An arginine juts from one helix of the target, a DUF2200 domain-containing protein from Prevotellaceae, placing a positive charge beside a surface rich in methionine. A 63-residue minibinder is modelled against this site. The structures and binding effects described here may be plausible, but all are predicted rather than measured.

Target sequence: MNVFEMKFAKVFPMLIAKAERKGRTREEVYELTEWLTGYSSDELDHLLNSDTTYGEFFDRAPRMNPARMNVKGRICGVRIEEIEDPKMRDMRVLDKLVDELAKGKPVEKILNL

Starting binder: SSERLRRLQEYLEELLKLLDKLKEMKANTKDGKKAARIERQIEITEDAIFKAMYEIAEAMAQQ

Backbone model:
């Protein structure tokens, strides 16, 4: 199975669970995701009740935040800034944001607000 | 390689099936100690799923 063919409704709950296991909240994961993609919380809830694939989630994003290009560093041994494929990079950016949240960073610091 | 990518994809499919089974088992469990053990298995399985997803994405970028 191609990773982008997985359903959003399968992947996104696992991201939420990763954060919640470390005492963070579903709302904080939504905030990071809304910042990255331009989806509203209602749109994310709708996607969770749909057959939308993880690839379609990124393709249909209302507005990928240009500031995401400032997200740097490693996730699972891979430097995000070195990823050439834009969709793979965007997926790894979301993973990085949630990983930083799970490690205890405040949302404001993760997003450099 | 194509063979490594195929094996990773099969492994991911197996992990997703295991995750579904573990979640069903947890929903049907009333014993707190058993539920906690199943939850640890769910966490381990979800971590393995993320690792497999990253490895698949990396293998695809190399093709």
């Amino acid at each position: 199975m191609n990773v982008f063919e997985m359903k959003f409704a399968k992947v996104f709950p696992m991201l939420i669970a990763k954060a919640e296991r470390k005492g963070r909240t579903r709302e904080e994961v939504y905030e990071l995701t809304e910042w990255l993609t331009g989806y509203s919380s209602d749109e994310l809830d709708h996607l969770l009740n749909s057959d939308t694939t993880y690839g379609e989630f990124f393709d249909r994003a209302p507005r990928m935040n240009p500031a995401r290009m400032n997200v740097k560093g490693r996730i699972c041994g891979v430097r995000i800034e070195e990823i050439e494929d834009p969709k793979m990079r965007d997926m790894r950016v979301l993973d990085k944001l949630v990983d930083e949240l799970a490690k205890g960073k405040p949302v404001e610091k993760i997003l450099n607000l | 390689s194509s063979e490594r990518l195929r094996r990773l994809q099969e492994y991911l499919e197996e992990l997703l099936k295991l995750l579904d089974k573990l979640k069903e088992m947890k929903a049907n469990t009333k014993d707190g100690k058993k539920a906690a053990r199943i939850e640890r298995q769910i966490e381990i399985t979800e971590d393995a799923i993320f690792k497999a997803m990253y490895e698949i994405a990396e293998a695809m970028a190399q093709q």

That arginine is target R21, and E39, E43 and E46 of binder helix 2 gather around it. Further along the same helix, F50 rests on target M14 and L15, while Y54 reaches target D95. Binder helix 1 lies along target M1, M6 and K10. Each round mutates the reference, meaning the best design so far, beginning with the starting binder.

## Round 1

Problem: What happens when helix 2 takes E43W and F50V?

Solution: The variant scores far below the reference and is dropped. In the reference, E43 lies against target R21, and F50 covers target M14 and L15. The variant cannot be placed reliably, so its contacts are unknown. Valine may be too short to replace the ring, or tryptophan may sit poorly beside the arginine.

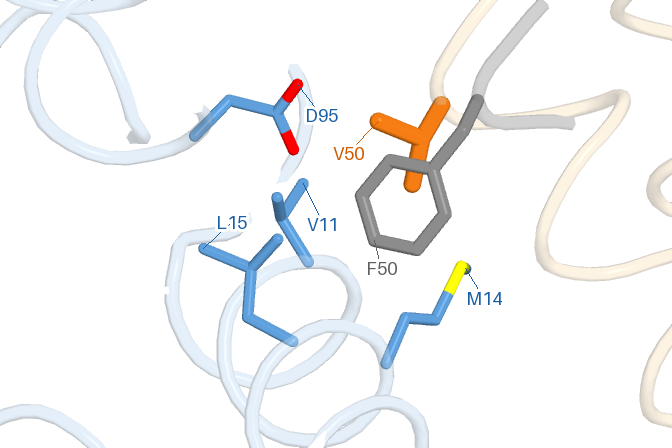
F50V near target V11, M14, L15 and D95, with the old side chain in gray, the new one in orange and target residues in blue. Only one of the repeated predictions is pictured each time, with dashes for its possible hydrogen bonds; the text goes by what most predictions agree on, which may be fewer bonds.

## Round 2

Problem: How do the hydrophobic swaps L12M and L19I fare in helix 1?

Solution: They score below the reference, which stays. Binder M12 settles against target M6, which leucine only grazed, but I19 loses a faint touch on target M14, and binder E13 stops packing against target M1. These losses may outweigh the gain, though neither mutation can be singled out.

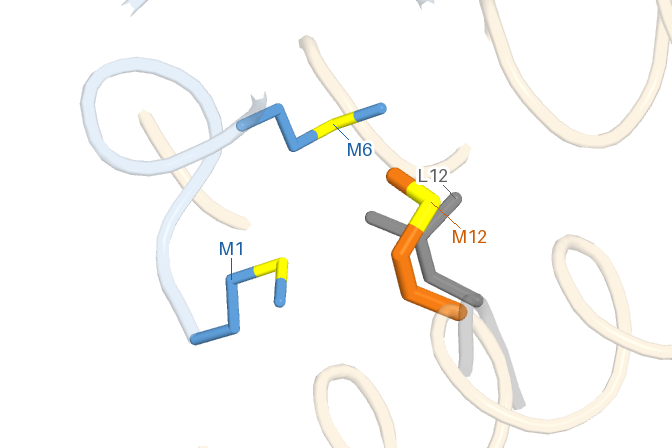
L12M beside target M1 and M6.

## Round 3

Problem: What does I42S, a small polar replacement in helix 2, do alone?

Solution: Serine scores below isoleucine and is not kept. Both merely brush target R21. Elsewhere, binder L19 gains target M14 and binder Y54 gains target M91, while binder E13 loses its hydrogen bond to the target M1 backbone. These mixed changes give no clear explanation; serine's weaker tendency to form helices may contribute.

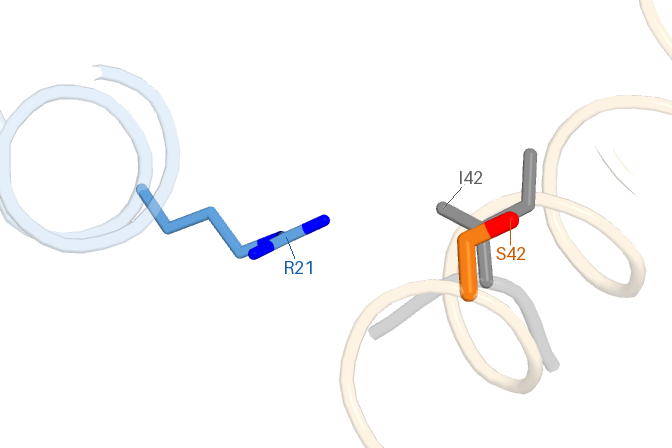
I42S beside target R21.

## Round 4

Problem: Where do E43R, E46N, F50P and E58L together leave the design?

Solution: It scores far below the reference, and no dependable pose emerges. The mutations remove the acid that pairs with target R21 (E46) and the ring that covers target M14 and L15 (F50), whereas E58 had only slight contact. Proline may also distort helix 2, and R43 may repel the target arginine. None is carried forward.

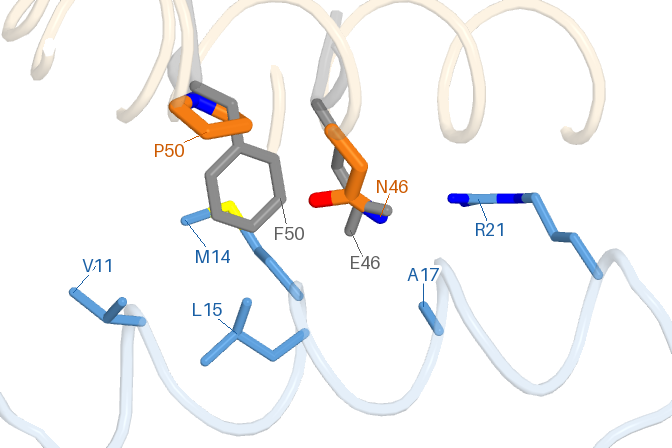
F50P and E46N, laid onto the earlier design's pose, near target M14, L15 and R21.

## Round 5

Problem: How does helix 2 respond to E46Y with F50M?

Solution: This pair scores far below the reference and is discarded. Y46 touches target M14 and A17 but lacks glutamate's salt bridge to target R21. M50 still meets target M14 and L15, now with a flexible chain in place of a flat ring. The lost charge, the lost ring or both could be responsible.

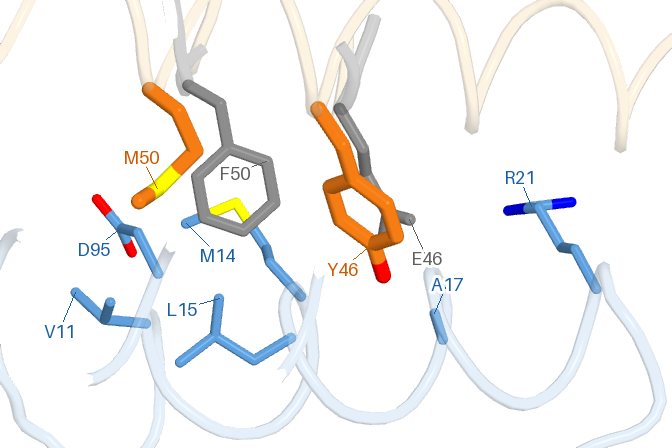
E46Y and F50M among target M14, L15, A17 and R21.

## Round 6

Problem: What follows when K23Q removes a positive charge from helix 1?

Solution: The variant scores about level with the reference, which is retained. Lysine has no lasting contact with the target, and glutamine only skims target K10. The position appears too peripheral for this exchange to matter much.

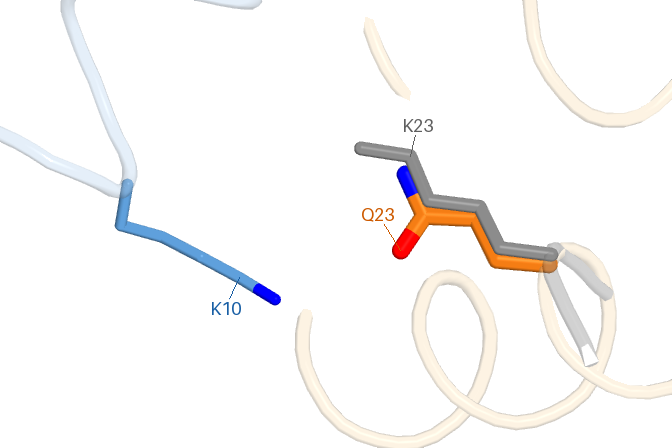
K23Q near target K10.

## Round 7

Problem: What comes of L16S in helix 1 with E46L, M53F and E58V in helix 2?

Solution: The combination scores far below the reference and is set aside. Its placement is too uncertain to read contacts from. In the reference, L16 lies on target M1 and M6, M53 nestles among target V3, M6 and V11, and E46 pairs with target R21. Shrinking the first, stiffening the second or neutralizing the third could each be costly.

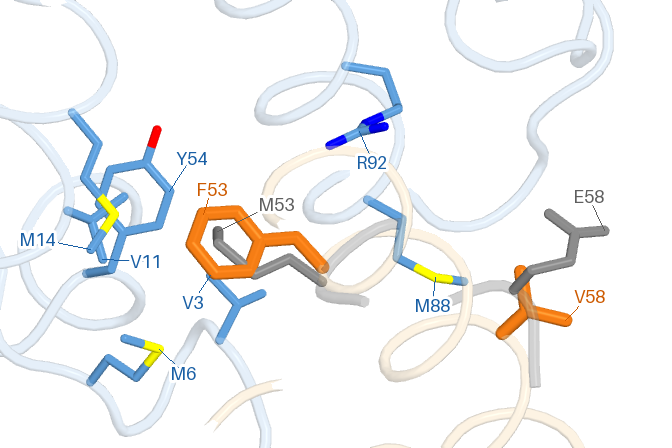
M53F and E58V with target V3, M6, V11, M88 and R92.

## Round 8

Problem: How does A57E, a longer and acidic side chain late in helix 2, compare?

Solution: It scores above the reference and takes its place. Alanine hardly reaches target M88, M91 and R92. Glutamate lays its carbon chain against the methionines and forms a salt bridge with the arginine. Filling this space apparently outweighs the packing lost between binder E13 and target M1, and between binder M60 and target M88.

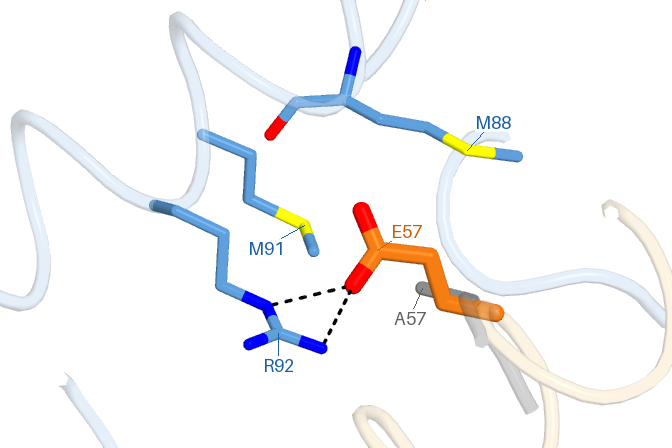
A57E beside target M88, M91 and R92.

## Round 9

Problem: What is the effect of combining K23Q with E57L?

Solution: The pair scores above the reference, and both mutations carry forward. L57 gives up the salt bridge to target R92, keeps target M88 and M91, and adds target V3 and F4. Binder F50 also gains target K18, while Q23 just grazes target K10.

Since K23Q alone made little difference in round 6, leucine is the likelier cause. The progression from alanine to glutamate to leucine suggests that position 57 benefits most from filling a hydrophobic hollow.

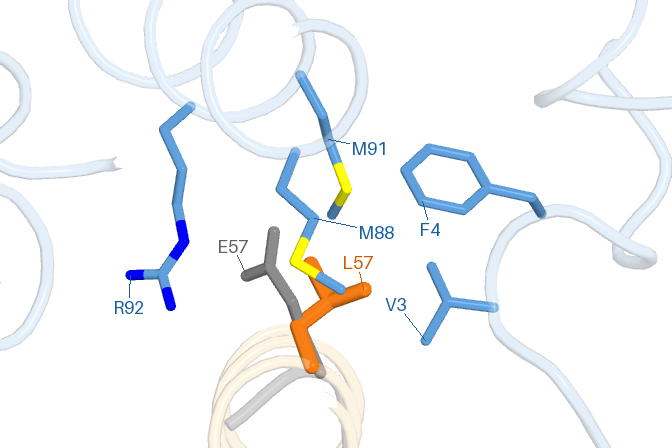
E57L among target V3, F4, M88, M91 and R92.

## Round 10

Problem: How do the neighbouring helix 2 mutations I42Y and E43M turn out?

Solution: Together they score far below the reference, so neither stays. Their own contacts look much as before, with Y42 skimming target R21 and M43 leaning on it. However, binder E39 loses its salt bridge to that arginine, binder F50 loses target K18, and binder M53 loses target V11. Added bulk or reduced negative charge may shift how the helix sits.

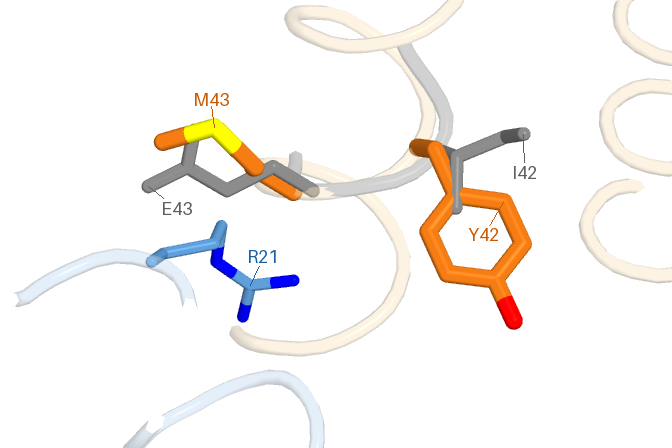
E43M and I42Y beside target R21.

## Round 11

Problem: What do I38L, I56V, E58D and M60Q, all in helix 2, add up to?

Solution: The variant scores above the reference and replaces it. D58 forms a salt bridge with target R92, where E58 had no stable partner. V56 keeps isoleucine's contact with target V3, position 38 stays off the interface, and Q60 gives up methionine's contacts with target N2 and M88. Binder F50 gains target V11, and binder Y54 gains target I75. The new charge pair is a plausible contributor, but no variant isolates it.

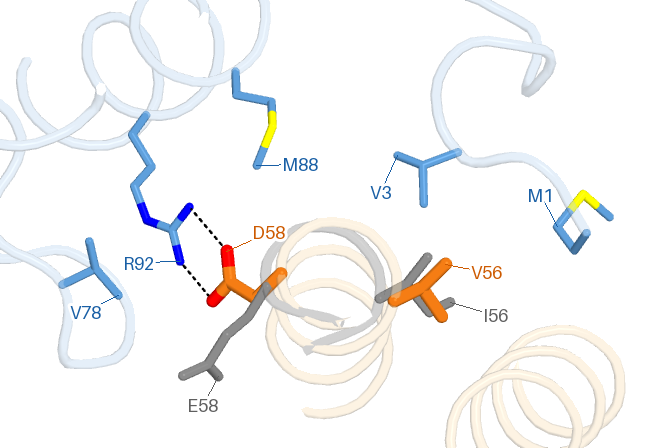
I56V and E58D with target V3, V78, M88 and R92.

## Round 12

Problem: What results from Q9M in helix 1 and Y54K in helix 2?

Solution: The design scores far below the reference and is dropped. Y54 spreads across target I75, C76, M91, R92 and D95, hydrogen bonding to the last. Lysine makes a salt bridge to target D95 but loses that packing and brings its charge near target K18, another positive residue. Binder F50 also loses target V11.

M9 gains packing on target M1 and N2, plus a backbone hydrogen bond to M1. That points to the missing tyrosine as the likelier cause, although the mutations are not tested separately.

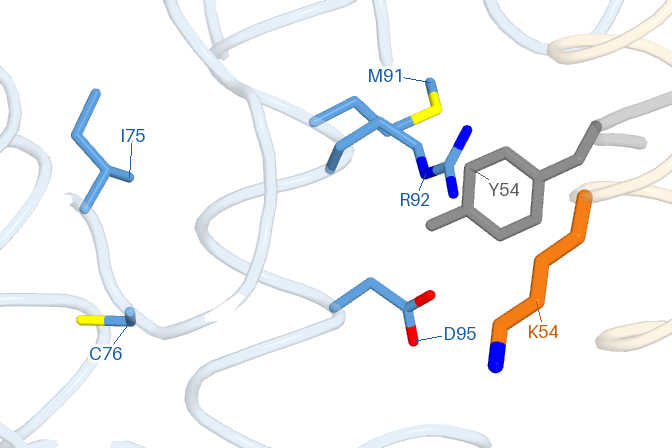
Y54K among target I75, C76, M91, R92 and D95.

## Round 13

Problem: Where does helix 2 stand with E43R and F50Y?

Solution: The variant scores far below the reference, which holds. R43 still lies against target R21, but now sets like charges side by side. Y50 keeps target M14 and L15 and reaches target D95, while losing target V11 and K18. Repulsion at position 43 or a ring displaced by its hydroxyl could account for the fall.

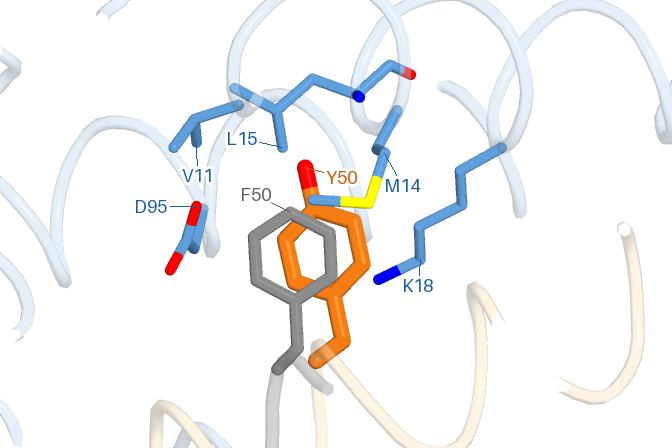
F50Y with target V11, M14, L15, K18 and D95.

## Round 14

Problem: How do I42Q, E46Y, M53V and V56L fare along helix 2?

Solution: They score far below the reference and are discarded. With no trustworthy pose, only the old contacts offer clues. Tyrosine cannot reproduce the salt bridge from binder E46 to target R21, and valine is probably too short to span target V3, M6, V11 and M91 as binder M53 does. The other mutations may contribute too.

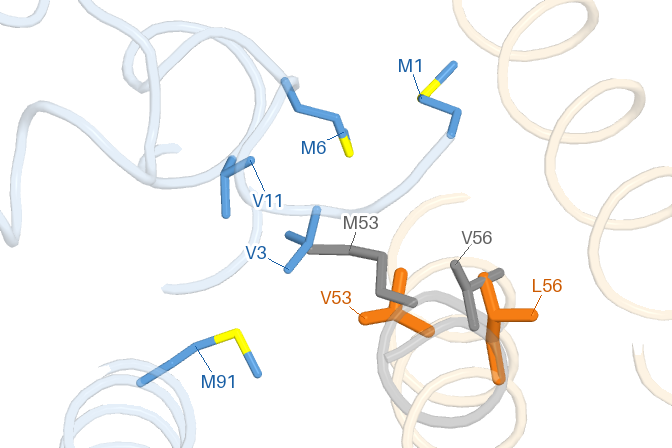
M53V and V56L with target M1, V3, M6, V11 and M91.

## Round 15

Problem: What difference does L12I, which moves a side-chain branch in helix 1, make?

Solution: Isoleucine scores below leucine, so L12 remains. I12 presses on target M6, where leucine lightly touches target M1, V3 and M6. Meanwhile, binder F50 loses target V11 and binder Y54 loses target I75. As in round 2, closer contact here accompanies losses elsewhere, hinting that leucine helps the whole binder sit well.

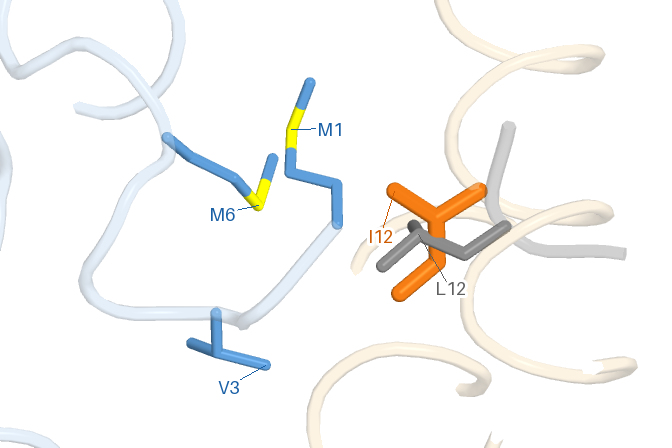
L12I near target M1, V3 and M6.

## Round 16

Problem: What happens with E13Y in helix 1 and E39D in helix 2?

Solution: The pair scores roughly even with the reference and is not adopted. Y13 loses glutamate's hydrogen bond to the target M1 backbone and scarcely meets that residue. The shorter D39 loses the salt bridge to target R21. These losses do not explain the unchanged outcome, unless both interactions contribute little.

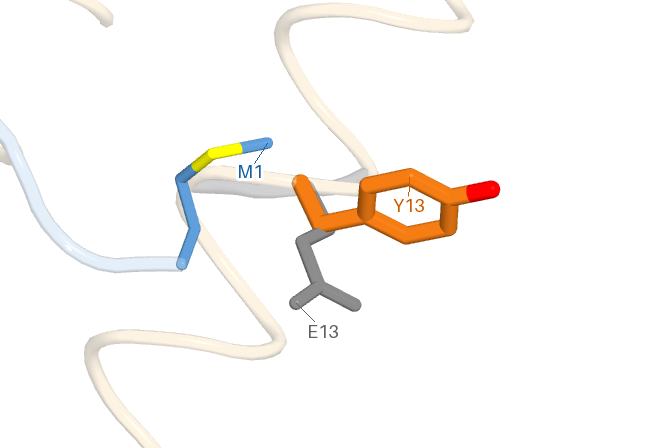
E13Y beside target M1.

## What the target asks of a binder

The best design overall comes from round 11. It carries K23Q, I38L, I56V, A57L, E58D and M60Q, scores far above the starting binder, and has a confidently predicted interface.

Final binder: SSERLRRLQEYLEELLKLLDKLQEMKANTKDGKKAARLERQIEITEDAIFKAMYEVLDAQAQQ

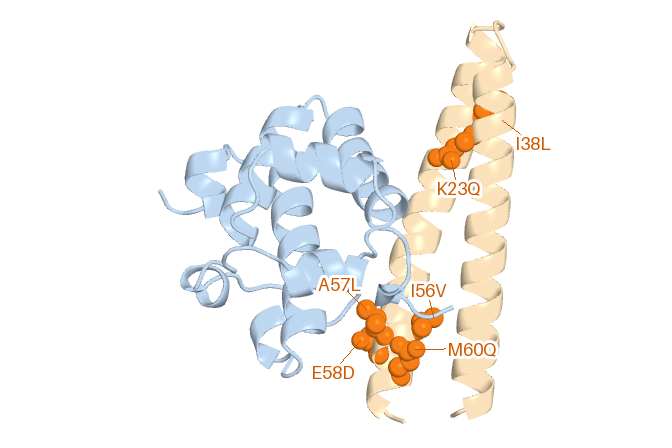
The final complex, with the target in pale blue, the binder in pale orange and side chains that differ from the start as orange spheres.

The predictions favor a hydrophobic strip along binder helix 2. Phenylalanine at 50 covers target V11, M14, L15 and K18, flexible methionine at 53 spans target V3, M6, V11 and M91, and tyrosine at 54 combines broad packing with a hydrogen bond to target D95. Leucine, the best residue tried at 57, fills the space by target V3, F4 and M91.

They also favor acids at both ends of this strip, with binder E43 and E46 facing target R21 and binder D58 facing target R92. Leucine at 12 and isoleucine at 42 are preferred despite their slight contact, while binder positions 13, 23 and 39 appear more tolerant.

For predicted binding, avoid removing the acids at 43 and 46 or replacing F50, M53 or Y54. Every variant that does so scores far below its reference, although each carries several mutations, so the cost of any single one remains an inference.